Q: What is the target, and where does the binder sit?

A: The target is a YopX family protein from Streptococcus. The binder, a 124-residue nanobody, sits on a surface of strands, loops and helical segments that includes the target's acidic C-terminal tail. All structures and binding effects here are computed, not measured, and may be mistaken.

Q: Here are the sequences.

Target: MTIPKFRAWFKQGSKMVNVATIDFLEKEVKSHANVMYSFDEIELMQSTGLVDENGKEVFEGDIVKLFDKDLYVVEWSSQEASYKLIPVDKQWSDCYFSNYENITKIIEVIGNVWENQELVEED

Starting nanobody: QVQLVESGGGLVQAGDSLRLACAASGITIGSYNMGWFRQAPGKEREYIARITRKKGSTYYADSVKGRYTISRDNAKNTAYLQMNSLKPEDTANYYCAAATLIFFYRFPGLAPYWGQGTQVTVSS

Modelled complex:
């Protein structure tokens, strides 16, 4: 059984935290540093359950380099029940994880859309 | 205090046009990416269109491409959505949003500012 992993973006503090517990009754998360955040203070993100070519875990909202070239953002598509890569450069098309035999061998996580805004901003 | 206020919604017939407006106060919209979203009852909120803060480039969801046009008037601090050839499936509550991050159209939590919505109803 694979246990899902989460991280959370703390909005007021502009920082990413690794989630240790989620309390659905109290609508709170706790970090590994034993700090509590209400659901209203955070944006919660789930791991894809996959790792990149360097063994780094891949989360929703991660910025990845595909084939050591162009940048994409990882997004869950509930319509297709699949993860997809959204191009930073809109000249390229969306890609699905299922389009590739071994996605983990061709992507490298280099940041995420909360912490690394400079990677996804236009000039 | 930042406020986005949508207007221009209403009841129209299929094939009609409407122009929505999103009047902003407390921010200068030229410093933000502006976007339109819609939500029909029982469905998830759907991205419609966005206009980028620097170049003013426009992008559209496939469901509305060719029928909708997003624009802005920086002097009036207002963004617009021109909706042509309306269909019953366009019936929804329409929201505008402002964000500095371009990927707010995929991750709505990146947008700190939202309007309260304006209802568009298209009858056949």
């Amino acid at each position: 059984m694979t246990i899902p992993k989460f991280r959370a973006w703390f909005k007021q503090g502009s920082k990413m935290v690794n989630v240790a517990t989620i309390d659905f009754l109290e609508k709170e998360v706790k970090s590994h540093a034993n700090v509590m955040y209400s659901f209203d203070e955070i944006e919660l993100m789930q791991s894809t359950g996959l790792v990149d070519e360097n063994g780094k875990e891949v989360f929703e909202g991660d910025i990845v380099k595909l084939f050591d070239k162009d940048l994409y953002v990882v997004e869950w598509s509930s319509q297709e029940a699949s993860y997809k890569l959204i191009p930073v450069d809109k000249q390229w098309s969306d890609c699905y994880f299922s389009n590739y035999e071994n996605i983990t061998k061709i992507i490298e996580v280099i940041g995420n859309v909360w912490e690394n805004q400079e990677l996804v901003e236009e000039d | 205090q930042v406020q986005l206020v949508e207007s221009g919604g209403g009841l129209v017939q299929a094939g009609d046009s409407l122009r929505l407006a999103c009047a902003a106060s407390g921010i200068t919209i030229g410093s933000y990416n502006m976007g339109w979203f819609r939500q029909a009852p029982g469905k998830e909120r759907e991205y419609i269109a966005r206009i980028t803060r620097k170049k003013g480039s426009t992008y559209y969801a496939d469901s509305v491409k060719g029928r909708y046009t997003i624009s802005r008037d920086n002097a009036k601090n207002t963004a617009y959505l021109q909706m042509n050839s309306l269909k019953p499936e366009d019936t929804a509550n329409y929201y505008c949003a402002a964000a500095t991050l371009i990927f707010f159209y995929r991750f709505p939590g990146l947008a700190p500012y939202w309007g309260q919505g304006t209802q568009v109803t298209v009858s056949s």

Each round changes the best design so far and is compared with it. What does arginine in place of Thr100, in the nanobody's CDR3 loop, do?

A: It is predicted to destabilize the complex. Thr100 has no consistent target contact, and the variant cannot be placed reliably, so contacts do not explain the result. The starting design stays.

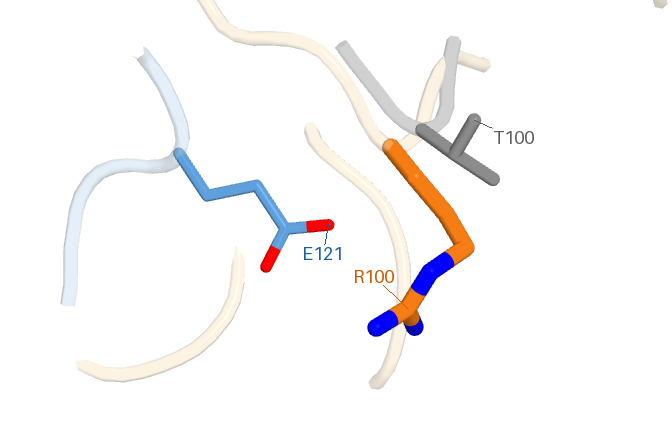
Arginine (orange) in place of Thr100 (gray), with target Glu121 (blue). The close-ups each come from a single predicted structure, whose polar contacts are dashed; the text goes by what most predictions agree on, which may be fewer bonds.

Q: What about isoleucine in place of Phe103 and arginine in place of Leu110, both in CDR3?

A: The pair is predicted to destabilize the complex and is dropped. Phe103 lies against target Val73, Ile86, Val88, Val113 and Val120, and Leu110 against target Val113 and Trp114. The new contacts are uncertain. A smaller side chain or a charge could each suit this nonpolar surface poorly.

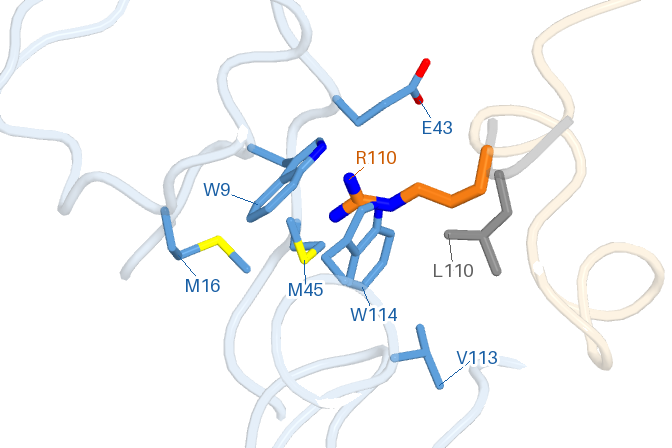
Arginine in place of Leu110, overlaid on the earlier pose, with target residues including Val113 and Trp114.

Q: And histidine in place of Phe107, in CDR3?

A: The prediction is a destabilized complex, so phenylalanine stays. Its ring rests on target Gly61, Val73, Glu75 and Trp114. No dependable arrangement emerges for histidine, whose smaller, more polar ring may cover that patch less well.

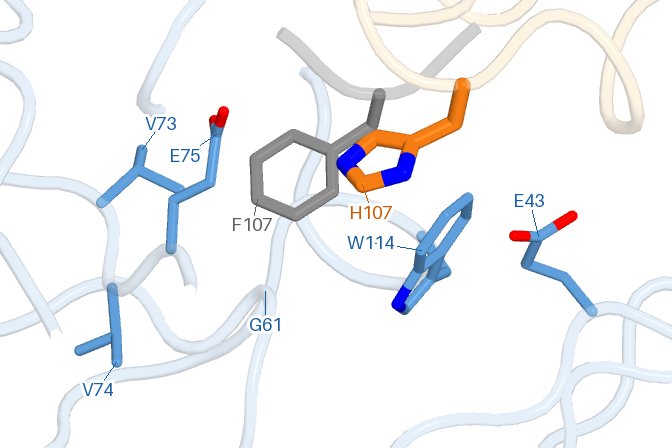
Histidine in place of Phe107, with target residues including Gly61, Val73, Glu75 and Trp114.

Q: What happens with glycine in place of Lys55 in CDR2 and proline in place of Gly109 in CDR3?

A: Together they are predicted to destabilize the complex, and neither is kept. Lys55 has no lasting contact, Gly109 only grazes target Glu43, and the variant's placement is unclear. Glycine loosens a backbone and proline restricts it, so either might alter a loop's shape.

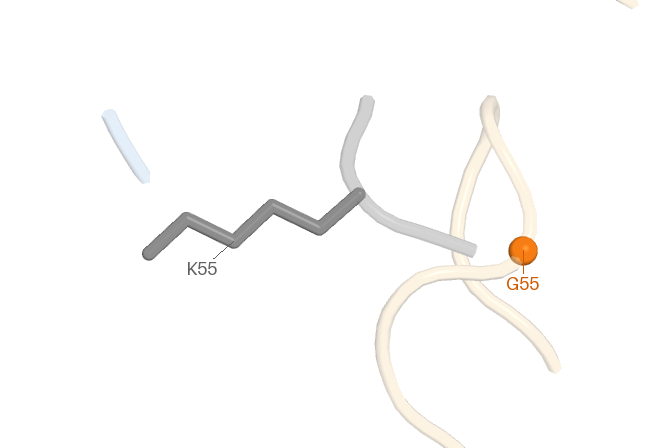
Glycine in place of Lys55, overlaid on the earlier pose, with no target residue near enough to draw.

Q: How do phenylalanine in place of Ile102 and leucine in place of Phe107 fare?

A: These CDR3 substitutions are predicted to destabilize the complex and are set aside. Ile102 lies against target Val120 and Glu122, while Phe107 covers the patch by target Trp114. With no trustworthy model of the variant, added bulk at 102 and the lost ring at 107 are both possible causes.

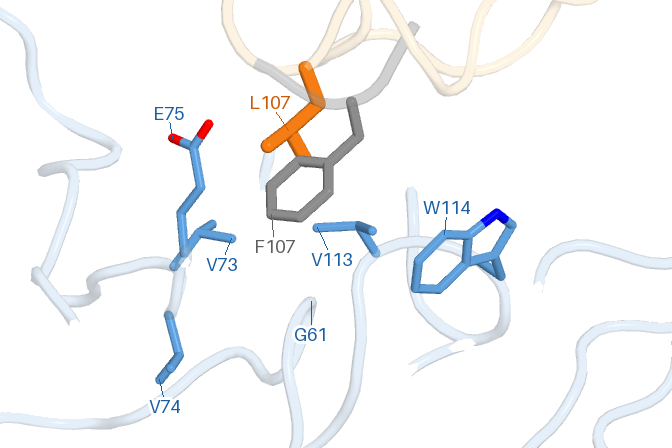
Leucine in place of Phe107, with target residues including Gly61, Val73 and Trp114.

Q: What about asparagine in place of Leu101 and methionine in place of Ile102, in CDR3?

A: This round is predicted to stabilize the complex greatly and becomes the best design so far. Where Leu101 rests on target Gln117, asparagine lightly touches target Val113, Gln117, Val120 and Glu121. Methionine keeps isoleucine's contacts, reaches target Val88 and Lys90, and forms a backbone-to-backbone hydrogen bond with target Val120.

Nearby, binder Thr100 and Tyr105 gain hydrogen bonds to target Glu121 and Glu75, respectively. Binder Arg106 loses its salt bridge to target Glu75 and contact with Ile86, but escapes the like charge of target Lys84. Flexible, unbranched methionine may help the loop settle against the tail, though neither substitution can be credited alone.

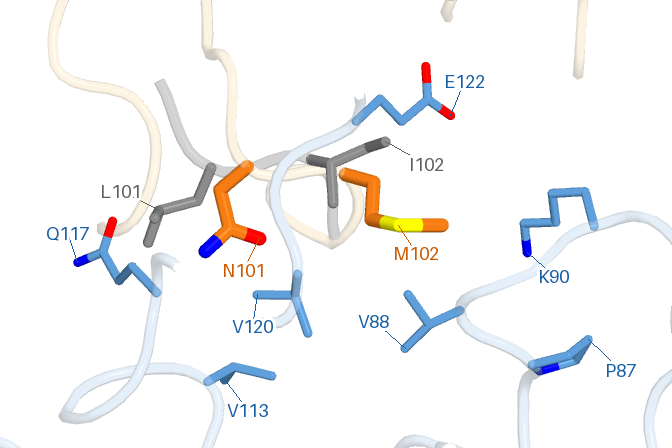
Asparagine in place of Leu101 and methionine in place of Ile102, with target residues including Val88, Lys90, Gln117 and Val120.

Q: On that design, what does phenylalanine in place of Leu110 do?

A: It is predicted to destabilize the complex severely, so leucine stays. Leu110 now sits against target Val113, Trp114 and Gln117. The variant has no reliable placement, but a rigid ring may be too bulky there despite being nonpolar.

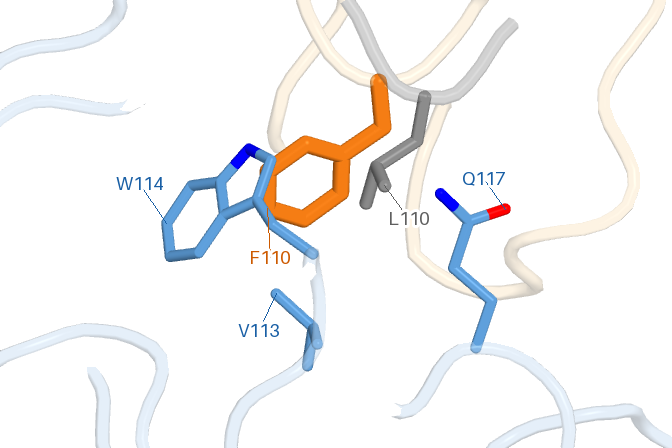
Phenylalanine in place of Leu110, with target Val113, Trp114 and Gln117.

Q: And tryptophan in place of Arg106, in CDR3?

A: A large destabilization is predicted, and arginine remains. It now forms a salt bridge with target Glu60 and lies against target Glu75. Tryptophan's contacts are unresolved, but a bulky neutral ring probably suits these acidic neighbours less than a positive charge does.

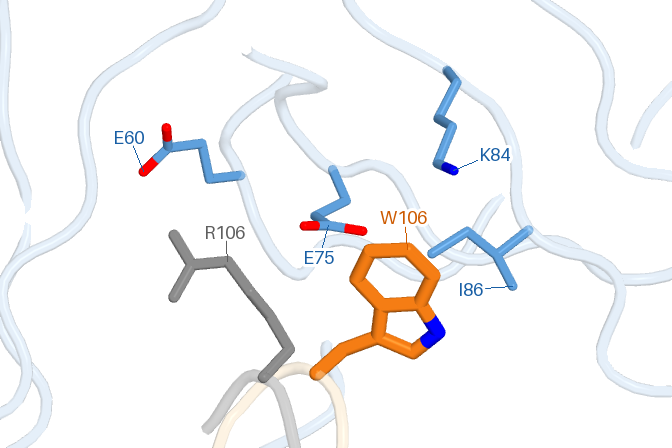
Tryptophan in place of Arg106, with target Glu60, Glu75, Lys84 and Ile86.

Q: What follows from aspartate in place of Asn33 in CDR1 and phenylalanine in place of Tyr105 in CDR3?

A: They are predicted to destabilize the complex strongly, and both are discarded. Asn33 brushes target Glu122, and Tyr105 hydrogen bonds to target Glu75. The variant's geometry is uncertain. Aspartate could repel the acidic tail, and phenylalanine lacks tyrosine's hydroxyl, so either might be responsible.

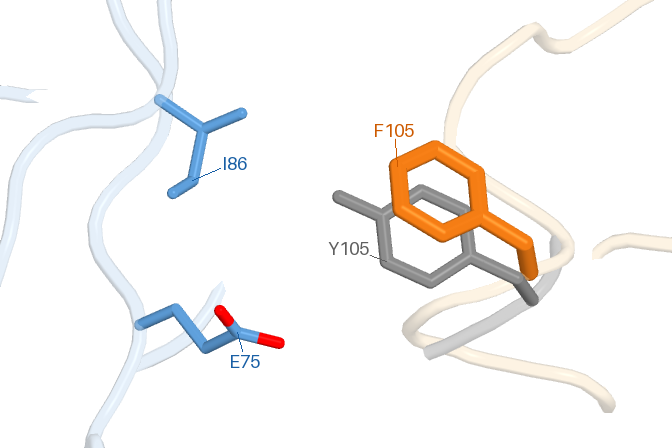
Phenylalanine in place of Tyr105, with target Glu75 and Ile86.

Q: What about serine in place of Asn33?

A: Serine is predicted to stabilize the complex and is carried forward. Like asparagine, it only skims target Glu122. Elsewhere, binder Thr52 gains contact with that glutamate, and binder Lys54 forms a salt bridge with target Asp123. Binder Thr100 gains a backbone hydrogen bond with target Glu122 while losing its packing against Glu121. The smaller side chain may let the tail settle closer.

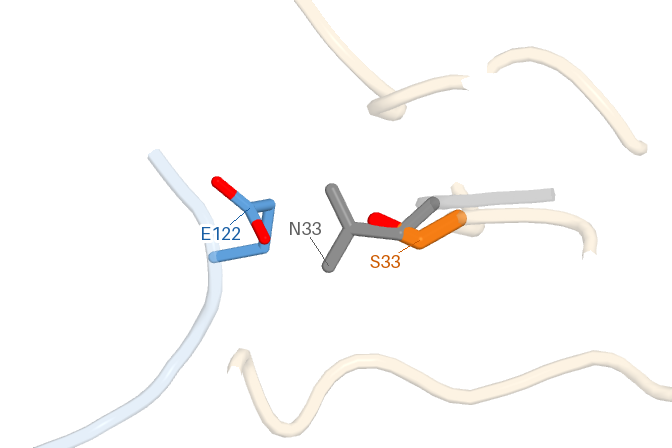
Serine in place of Asn33, with target Glu122.

Q: How does asparagine in place of Leu110 fare?

A: The complex is predicted to be destabilized, so leucine is retained. Asparagine still touches target Trp114, and makes hydrogen bonds with target Val113 and Gln117 where leucine packs. The binder's CDR2 gains salt bridges to target Glu121 and Glu122 but loses the one to Asp123, and binder Asn101 and Tyr105 lose hydrogen bonds. The new polar contacts apparently do not repay these losses and the reduced nonpolar packing.

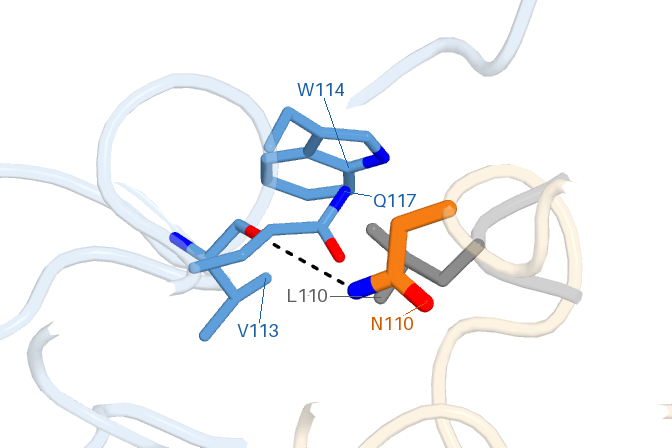
Asparagine in place of Leu110, with target Val113, Trp114 and Gln117.

Q: And asparagine in place of Gly109?

A: Predicted stability is essentially unchanged, and the substitution is not adopted. Glycine's backbone already hydrogen bonds to target Glu43. Asparagine also bonds to that residue and touches target Lys11. Binder Arg50 gains a salt bridge to target Glu122 and binder Phe107 meets target Glu43, while binder Leu110 leaves target Gln117. Extra contacts need not bring a net gain.

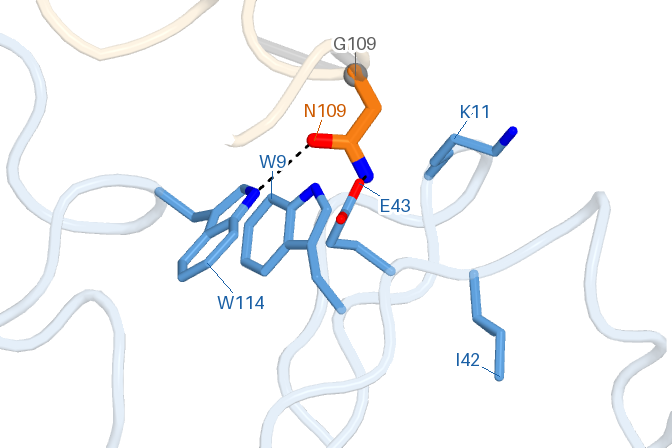
Asparagine in place of Gly109, with target residues including Lys11, Glu43 and Trp114.

Q: What do arginine in place of Thr100 and serine in place of Gly109 do together?

A: They are predicted to stabilize the complex, and both join the best design so far. Arg100 keeps the backbone bond with target Glu122 and adds a salt bridge to target Glu121. Ser109 keeps the backbone bond to target Glu43, nestles against Lys11 and Glu43, and adds hydrogen bonds to target Glu43 and Trp114. Again, binder Phe107 meets target Glu43 and binder Leu110 leaves target Gln117.

Arginine alone is unfavorable in the starting design, so either the intervening changes accommodate it or serine supplies the gain.

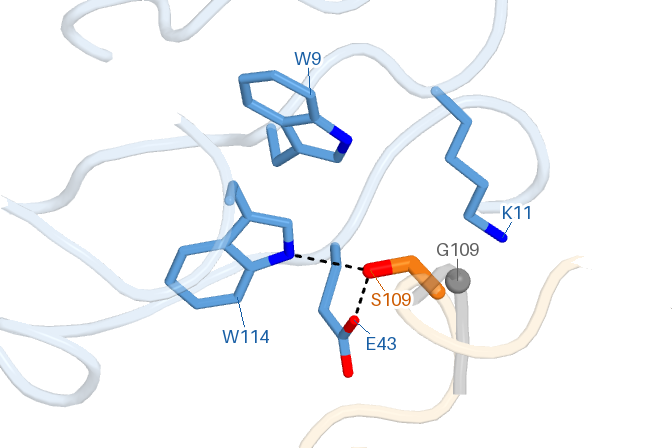
Serine in place of Gly109, with target Trp9, Lys11, Glu43 and Trp114.

Q: What about leucine in place of Phe103 and isoleucine in place of Pro108, in CDR3?

A: This pair is predicted to destabilize the complex and is left out. Phe103 spans target Val73, Ile86, Val113 and Val120, whereas leucine reaches only Val73. Either residue at binder position 108 just grazes target Glu43. Binder Met102 and Tyr105 also lose packing against target Lys90 and Glu75, respectively. Reduced nonpolar coverage is a plausible cause, though the substitutions are not separated.

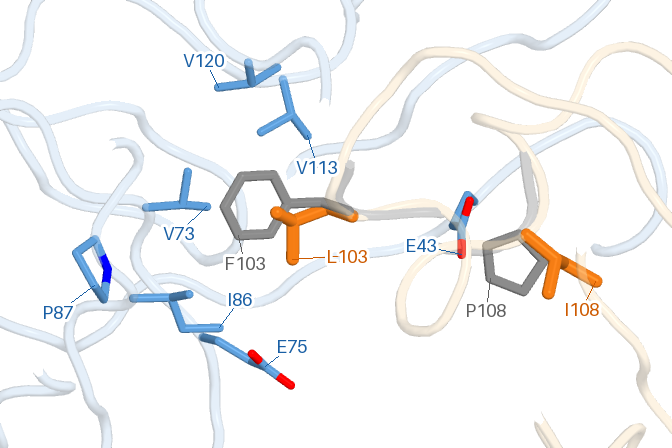
Leucine in place of Phe103 and isoleucine in place of Pro108, with target residues including Glu43, Val73, Ile86, Val113 and Val120.

Q: And aspartate in place of Tyr59, in CDR2, with tyrosine in place of Arg100?

A: Destabilization is predicted, so neither is kept. Tyr59 lightly touches target Lys90, and aspartate has no persistent contact. Tyr100 rests on target Gln117, giving up the salt bridge to target Glu121 and the backbone bond with Glu122. Binder Asn101 gains contacts with target Gln117 and Val120, but binder Ser33 and Arg53 lose hydrogen bonds to target Glu122. A looser hold on the tail may explain the result.

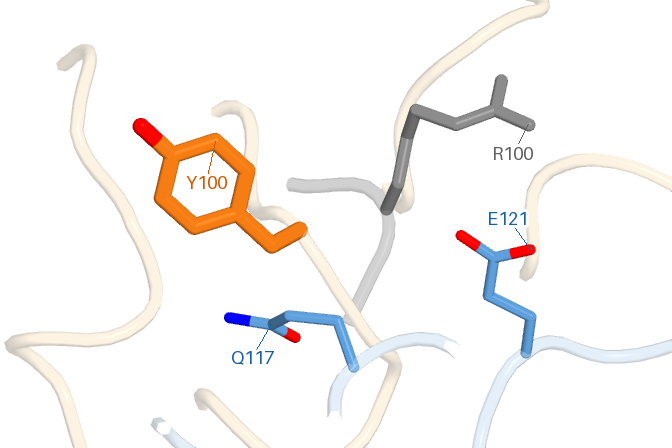
Tyrosine in place of Arg100, with target Gln117 and Glu121.

Q: Which design is best overall?

A: The one carrying Ser33, Arg100, Asn101, Met102 and Ser109. Its interface is modelled with confidence, and its complex is predicted to be far more stable than the starting one.

Final nanobody: QVQLVESGGGLVQAGDSLRLACAASGITIGSYSMGWFRQAPGKEREYIARITRKKGSTYYADSVKGRYTISRDNAKNTAYLQMNSLKPEDTANYYCAAARNMFFYRFPSLAPYWGQGTQVTVSS

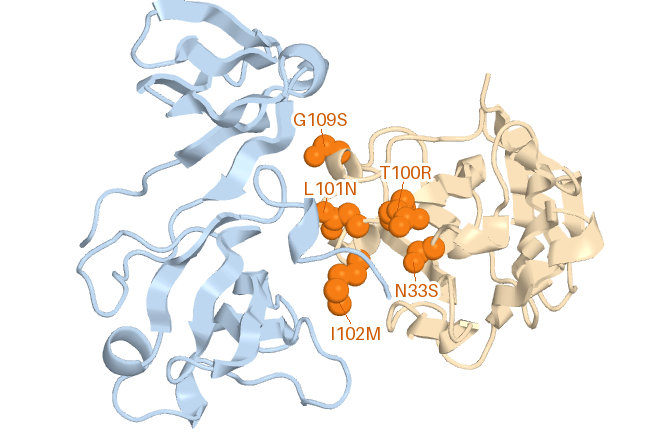
The whole final complex, with the target pale blue, the binder pale orange and the side chains that differ from the start as orange spheres.

Q: What does this target want from a binder?

A: The predictions favor a CDR3 that covers the target's nonpolar surface, with phenylalanines at 103 and 107, leucine at 110, and methionine at 102 paired with asparagine at 101. Around that core they favor partners for the target's glutamates: binder Arg106 for Glu60, Tyr105 for Glu75 and, as a pair, Arg100 for Glu121 and Ser109 for Glu43. They also favor a small serine at binder position 33 and backbone hydrogen bonds to the target's tail.

They disfavor a bulky or polar residue at 110, replacing either phenylalanine with a smaller side chain, and trading the arginines at 100 and 106 for aromatic rings, although the evidence against changing Phe103 or Arg100 comes only from paired substitutions.